# Substitutions in a minibinder against GrpE

The target is the protein GrpE from Myxococcota.

Target sequence: MTRALRELEATQARVEREALRVHEETRKKLVSELLPVLDNLDRTIRAEARNRDASAVVEGVCLVRAQLEGVLRGYGVERIEAVGARFDPGVHDAISVVAVRDPARHGMVVDQIEPGYRLGDRLLRPAKVVVGRALV

Starting minibinder: MSPEERAKAIAKMLNGAVLILARSPEAEEALEEIEEEIEEIEKDPDSGFDAEKLRKRFKEIREARKEGDYKKLVKGVAKFFSAALEPIKN

Here is the predicted structure of the unmutated complex.
């Protein structure tokens, strides 16, 4: 009887872990399919920001972007804030290197080309960044 | 409609709306794809979407685009996003 109860408890724990894994993968798929929408909104904002008469349009598009980000944040999505951080190959993808005069900025992220995102502890995609290299 | 199918429908509709907002060369194809998604939603009473609201907001997008009123287009896209995201808001 005691052995049978422990076997049942072990089976229940295994089932619960698998259900959590499937839920996590489903959420990851949903979030990953929505990231391109954020990228297209960013592209639109940048294109319209160059038009001096488009400030109301830019504000409207920014509100749409914030709305989608709010929904994704509710799922546990966090944007990776890369500029000003030390380069970390675990969460950053360095696409170029630029010379910097301040030695303190050597190995620091000086610009972000594309934001990164994480879902809880899992990386969805790295930030694409520019890293500083100090001149001699 | 399964949660996975719903997520894909949302992604298609939102991405298509952004292509329209961005004046992409693919905007006409995006209009057709959104139309198809809304038609499928309208046929499925258990989709989880408010099909009438989606149709109304999409019509507003088409009208704004035809008029060339970009400010109206941005507002229409924002309302369409809200309607498309309702099923996954807790």
């Amino acid at each position: 009887m005691t052995r049978a109860l422990r076997e049942l408890e072990a089976t229940q724990a295994r089932v619960e872990r698998e259900a959590l894994r499937v839920h996590e993968e489903t959420r990851k798929k949903l979030v990953s399919e929505l990231l391109p929408v954020l990228d297209n909104l960013d592209r639109t904002i940048r294109a319209e920001a160059r038009n001096r008469d488009a400030s109301a349009v830019v504000e409207g598009v920014c509100l749409v972007r914030a709305q989608l980000e709010g929904v994704l944040r509710g799922y546990g999505v966090e944007r990776i804030e890369a500029v000003g951080a030390r380069f970390d190959p675990g969460v950053h993808d360095a696409i170029s290197v630029v010379a910097v005069r301040d030695p303190a900025r050597h190995g620091m992220v000086v610009d972000q080309i594309e934001p990164g995102y994480r879902l809880g502890d899992r990386l969805l995609r790295p930030a694409k960044v520019v890293v500083g290299r100090a001149l001699v | 409609m399964s949660p996975e199918e719903r997520a894909k429908a949302i992604a298609k509709m939102l991405n298509g709306a952004v292509l329209i907002l961005a004046r992409s060369p693919e905007a006409e194809e995006a209009l057709e794809e959104i139309e198809e998604e809304i038609e499928e939603i309208e046929k499925d009473p258990d989709s989880g979407f408010d099909a009438e609201k989606l149709r109304k907001r999409f019509k507003e997008i088409r009208e704004a685009r035809k008029e060339g009123d970009y400010k109206k287009l941005v507002k229409g896209v924002a309302k369409f996003f809200s309607a498309a995201l309702e099923p996954i808001k807790n």

Every structure and outcome here is computed, and none rests on a binding measurement.

## Trial 1: A11G

True or false: the A11G variant is predicted to bind less tightly than the starting design.

Result: False; it is predicted to bind more tightly and becomes the incumbent, the best design so far. The starting design cannot be placed reliably on GrpE. The variant can, with Gly11 in its first helix grazing target Glu33, Leu34 and Val37. Removing the methyl group may let the helices approach more closely.

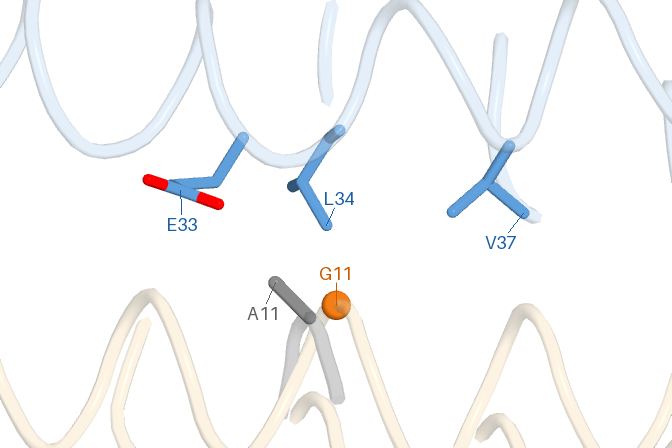
A11G near target Glu33, Leu34 and Val37, with the old side chain gray, the new one orange and target residues blue. Each close-up shows one of several predicted models, with close polar atoms joined by dashes; the text goes by what most predictions agree on, which may be fewer bonds.

## Trial 2: L21H

Is the L21H variant a stronger predicted binder?

Result: No, it is far weaker. Binder Leu21, in helix 1, rests against target Val61 and Val64. With histidine, the binding mode becomes uncertain, perhaps because a polar ring suits these hydrophobic neighbors poorly.

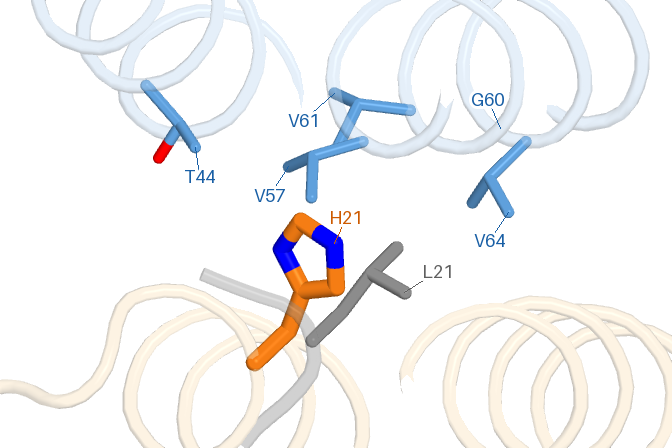
L21H near target Val57, Val61 and Val64.

## Trial 3: L21F

How does the L21F variant bind compared with the incumbent?

Result: It is predicted to bind more weakly. Phenylalanine keeps the position hydrophobic, yet leucine's fit against target Val61 and Val64 gives way to an unreliable placement. Shape probably matters too.

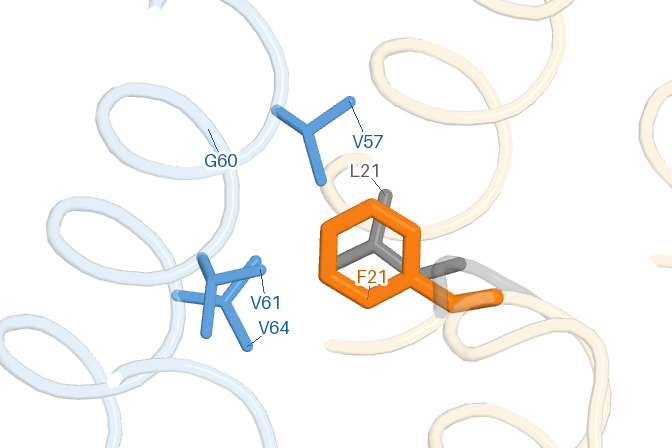
L21F near target Val57, Val61 and Val64.

## Trial 4: L21Q

What happens to predicted affinity when L21Q is introduced?

Result: It falls, and the binder has no dependable position. Glutamine is near leucine's size but offers an amide to the target's two valines. The site seems to favor a side chain both nonpolar and leucine-shaped.

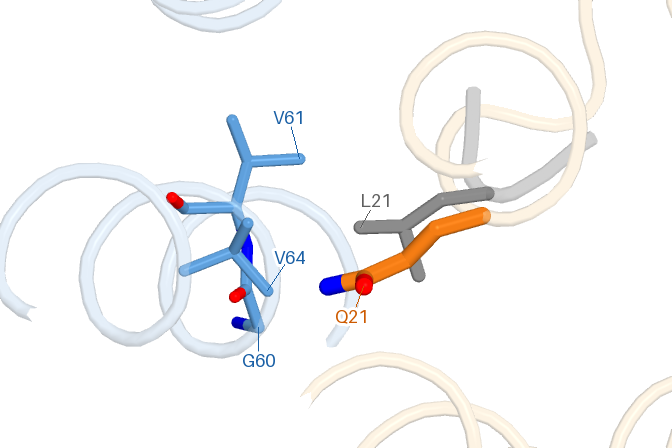
L21Q near target Gly60, Val61 and Val64.

## Trial 5: V77W

How does V77W change predicted affinity?

Result: It lowers it sharply. Binder Val77, in helix 4, lies against target Val64. Tryptophan leaves the complex poorly defined, possibly because its large ring has no room.

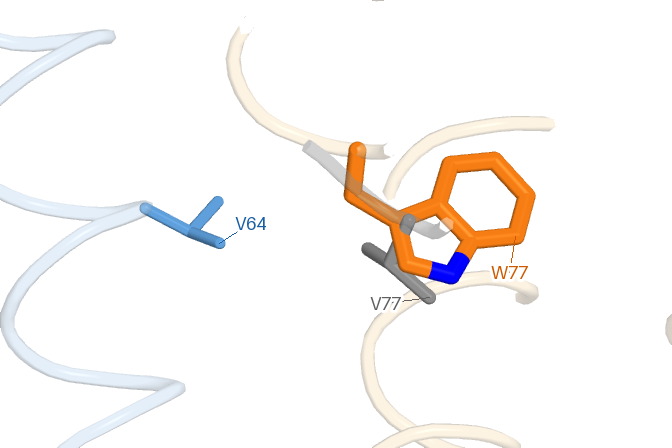
V77W beside target Val64.

## Trial 6: A22S

Would the A22S variant be preferred over the incumbent?

Result: Yes, it is predicted to bind better, and A22S is carried forward. Both alanine and serine at this helix 1 position sit against target Thr44. A hydroxyl may suit threonine, but no new hydrogen bond appears, so the contacts leave the gain unexplained.

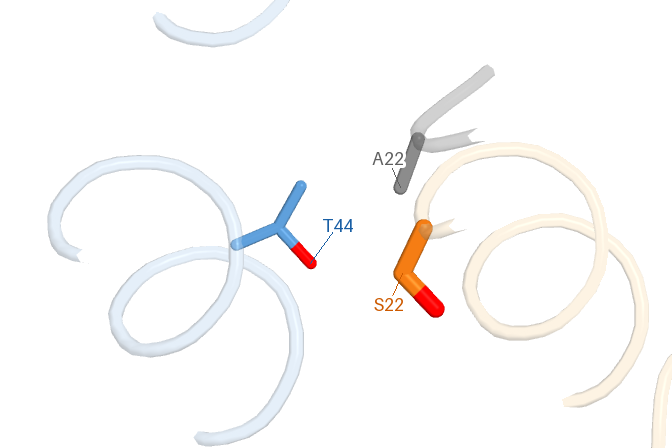
A22S beside target Thr44.

## Trial 7: V18R

True or false: the V18R variant is predicted to bind less tightly than the incumbent.

Result: True, by a wide margin. Binder Val18, in helix 1, nestles against target Asn40 and Leu41. No trustworthy arrangement emerges with arginine, which is probably too long and too charged for this spot.

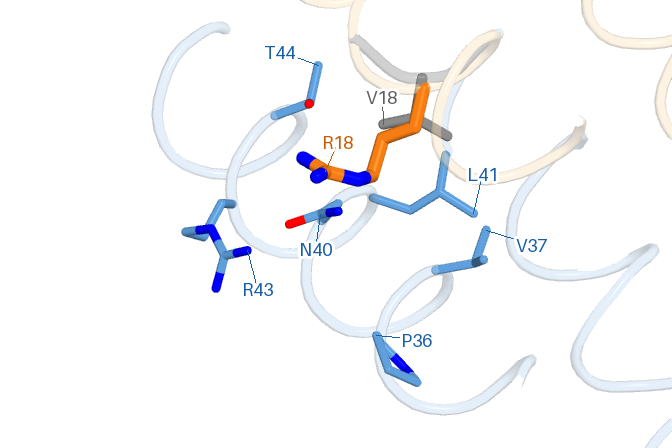
V18R laid onto the earlier design's pose, near target Asn40, Leu41 and Arg43.

## Trial 8: K71Y

Is the K71Y variant a stronger predicted binder?

Result: No, it is much weaker. Binder Lys71, in helix 4, has no consistent target partner at this stage, yet tyrosine makes the whole placement doubtful. The contacts do not explain why.

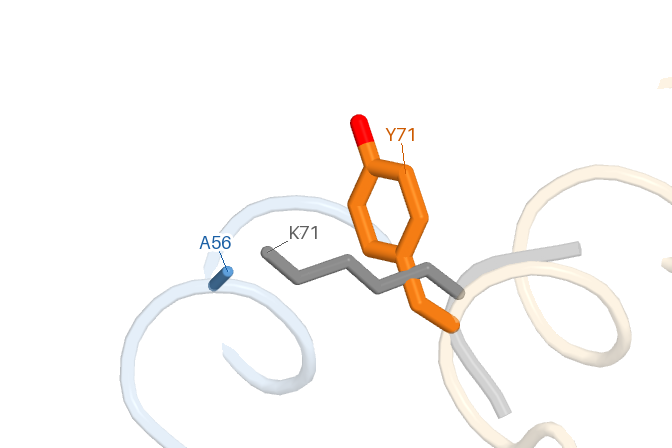
K71Y near target Ala56.

## Trial 9: V18A

How does the V18A variant bind compared with the incumbent?

Result: It is predicted to bind more weakly. Where valine presses on target Asn40 and Leu41, alanine only brushes them and Val37. Binder Ser82 gains a hydrogen bond to target Gln67, but binder Leu85 loses target Leu68, and binder Ile88 and Lys89 lose target Val71. Alongside V18R, this suggests that position 18 needs moderate hydrophobic bulk.

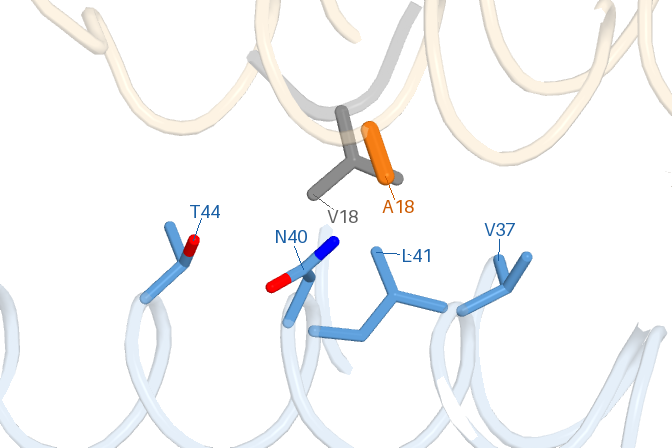
V18A near target Val37, Asn40 and Leu41.

## Trial 10: V77L

What happens to predicted affinity when V77L is introduced?

Result: It drops steeply. In the current incumbent, binder Val77 only skims target Val64, but leucine makes the docking uncertain instead of improving that contact. As with tryptophan, extra size may be the problem.

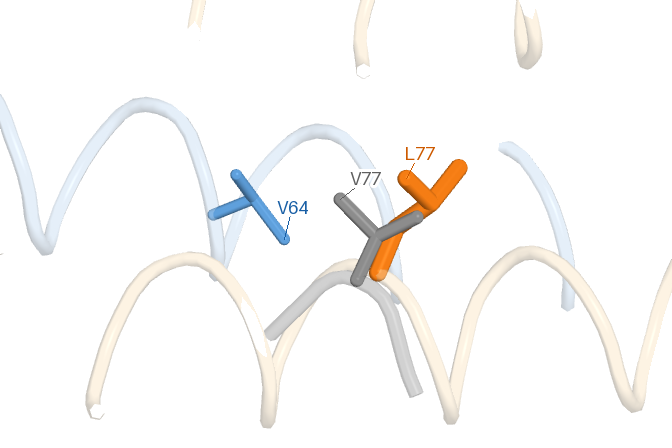
V77L beside target Val64.

## Trial 11: G11N

How does G11N change predicted affinity?

Result: It lowers it greatly. In place of glycine's light contacts, binder Asn11 hydrogen-bonds to the backbone of target Glu33. Binder Ile10 gains contact with target Leu34, while binder Phe81 loses target Leu68. Since glycine also beats alanine, a side chain here probably disturbs the fit more than a hydrogen bond can repay.

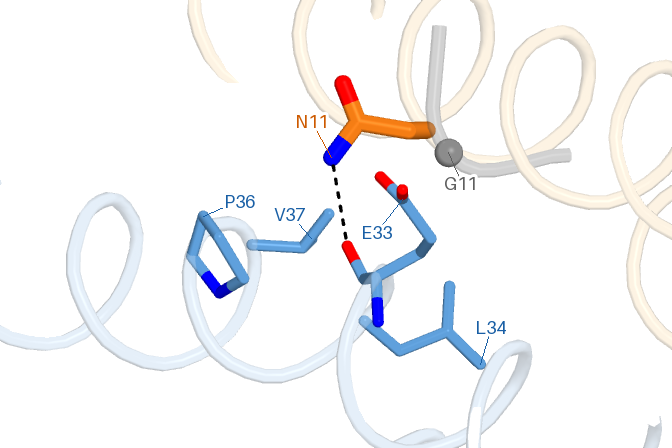
G11N near target Glu33, Leu34 and Val37.

## Trial 12: L21D

Would the L21D variant be preferred over the incumbent?

Result: No, the incumbent is predicted to bind far better. Binder Leu21 now leans on target Val61, and aspartate leaves no credible binding mode. Burying a charge against valine is likely costly.

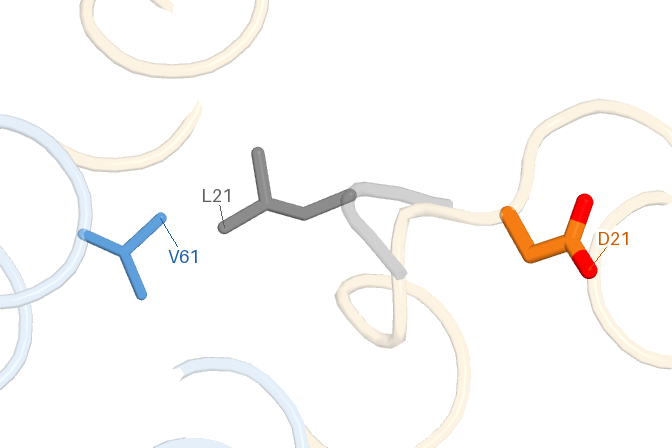
L21D laid onto the earlier design's pose, beside target Val61.

## Trial 13: I88L

True or false: the I88L variant is predicted to bind less tightly than the incumbent.

Result: True, much less tightly. Binder Ile88, in helix 4, contacts target Leu30 and Val71 and makes a backbone hydrogen bond to target Tyr75. Leucine keeps Leu30 and that bond but trades Val71 for packing against Tyr75, while binder Ile10 picks up target Leu34. Isoleucine's branching may fit better, though these modest changes hardly explain so large a loss.

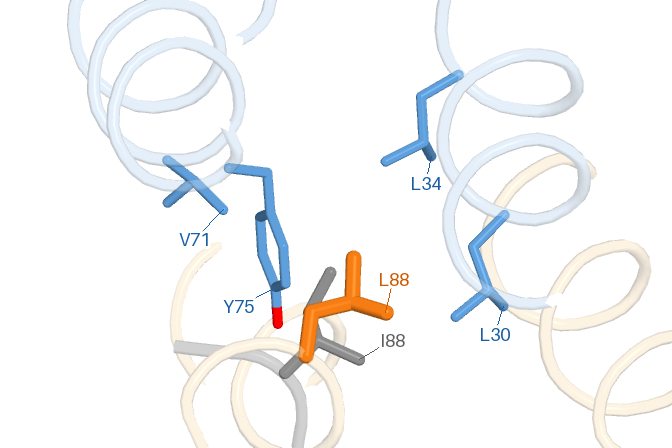
I88L among target Leu30, Val71 and Tyr75.

## Trial 14: L14Y

Is the L14Y variant a stronger predicted binder?

Result: No, it is far weaker. Binder Leu14, in helix 1, meets target Val37. With tyrosine the binder cannot be positioned reliably, suggesting that a larger, hydroxyl-bearing ring fits this hydrophobic spot poorly.

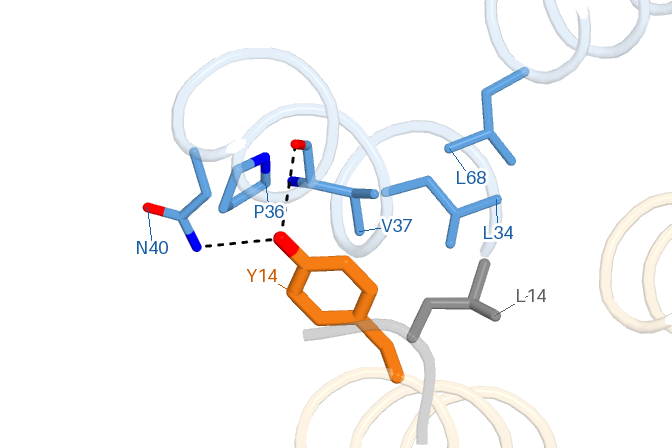
L14Y near target Leu34, Val37 and Leu68.

## Trial 15: A7E

How does the A7E variant bind compared with the incumbent?

Result: It is predicted to bind much more weakly. Binder Ala7, in helix 1, sits against target Leu30. Glutamate keeps that contact and adds target Thr26 but forms no salt bridge. An unpaired charge beside leucine may outweigh the added contact.

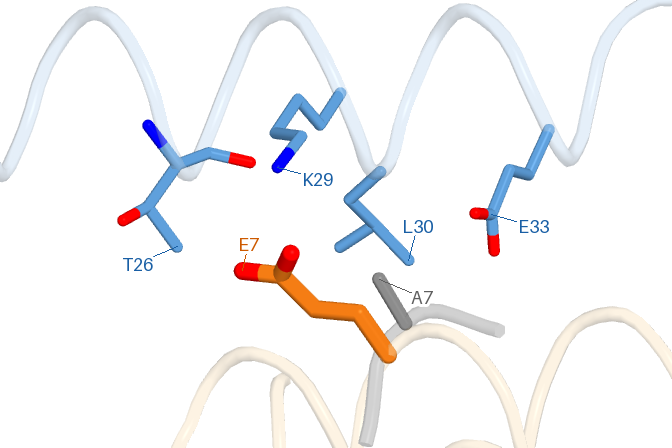
A7E near target Thr26, Lys29 and Leu30.

## Trial 16: Y70R

What happens to predicted affinity when Y70R is introduced?

Result: It rises substantially, and the variant becomes the incumbent. Binder Tyr70, in helix 4, lies against target Val57, whereas arginine forms a salt bridge with target Glu48. Binder Lys71 also gains contact with target Ala56, and binder Val74 with target Val61. The charge pair plausibly anchors this end of the helix and helps its neighbors settle.

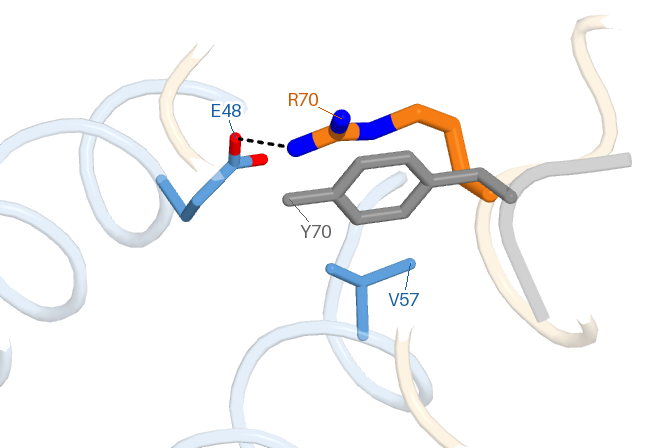
Y70R near target Glu48 and Val57.

## Trial 17: L14Y

How does L14Y change predicted affinity with binder Arg70 in place?

Result: It again lowers it sharply. Leucine's contact with target Val37 gives way to an uncertain complex, so the new salt bridge does not appear to make tyrosine tolerable.

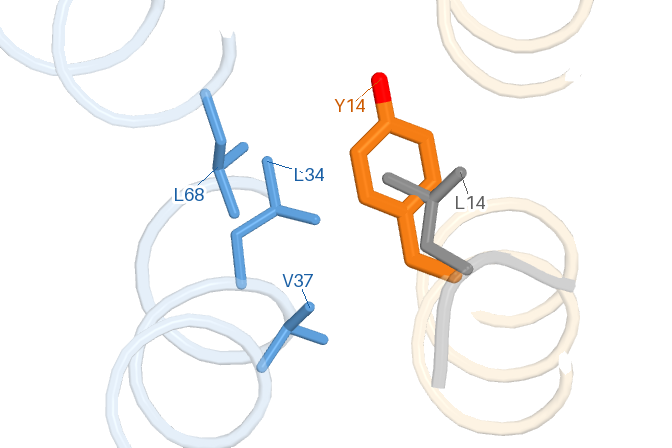
L14Y near target Leu34, Val37 and Leu68.

## The resulting design

The best design overall carries A11G+A22S+Y70R. It is predicted to bind far better than the starting design, with a confidently modelled interface.

Final sequence: MSPEERAKAIGKMLNGAVLILSRSPEAEEALEEIEEEIEEIEKDPDSGFDAEKLRKRFKEIREARKEGDRKKLVKGVAKFFSAALEPIKN

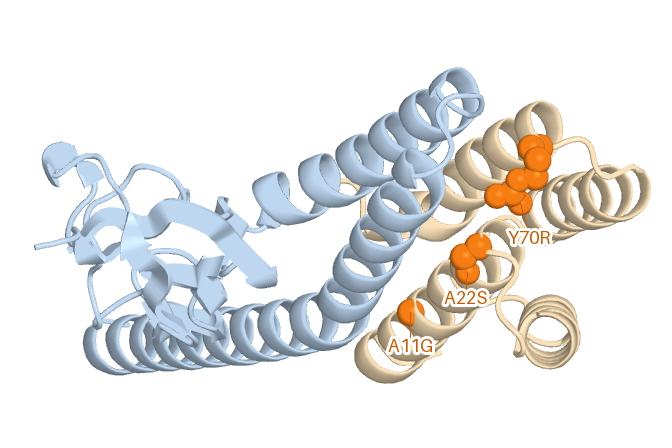
The whole final complex, with the target pale blue, the binder pale orange and side chains that differ from the start as orange spheres.

## What GrpE wants from a binder

The predictions favor closely fitted hydrophobic side chains on binder helices 1 and 4. Along helix 1, Ala7 meets target Leu30, Leu14 meets target Val37, Val18 meets target Asn40 and Leu41, and Leu21 meets target Val61. Position 11 does best as glycine, and position 22 prefers serine to alanine beside target Thr44.

On helix 4, the predictions favor arginine at 70 to pair with target Glu48, lysine at 71, valine at 77 and isoleucine at 88 against target Leu30, Val71 and Tyr75. Binder Val74, Phe81 and Leu85 add hydrophobic packing, and binder Asn15 hydrogen-bonds to target Asn40, though no trial varies these four.

The predictions argue against rings at binder positions 14, 21, 71 and 77, charges at 7, 18 and 21, and polar groups facing the target's valines at 21. Even mild changes such as V18A, V77L and I88L lower predicted affinity, so side-chain shape deserves as much care as chemistry.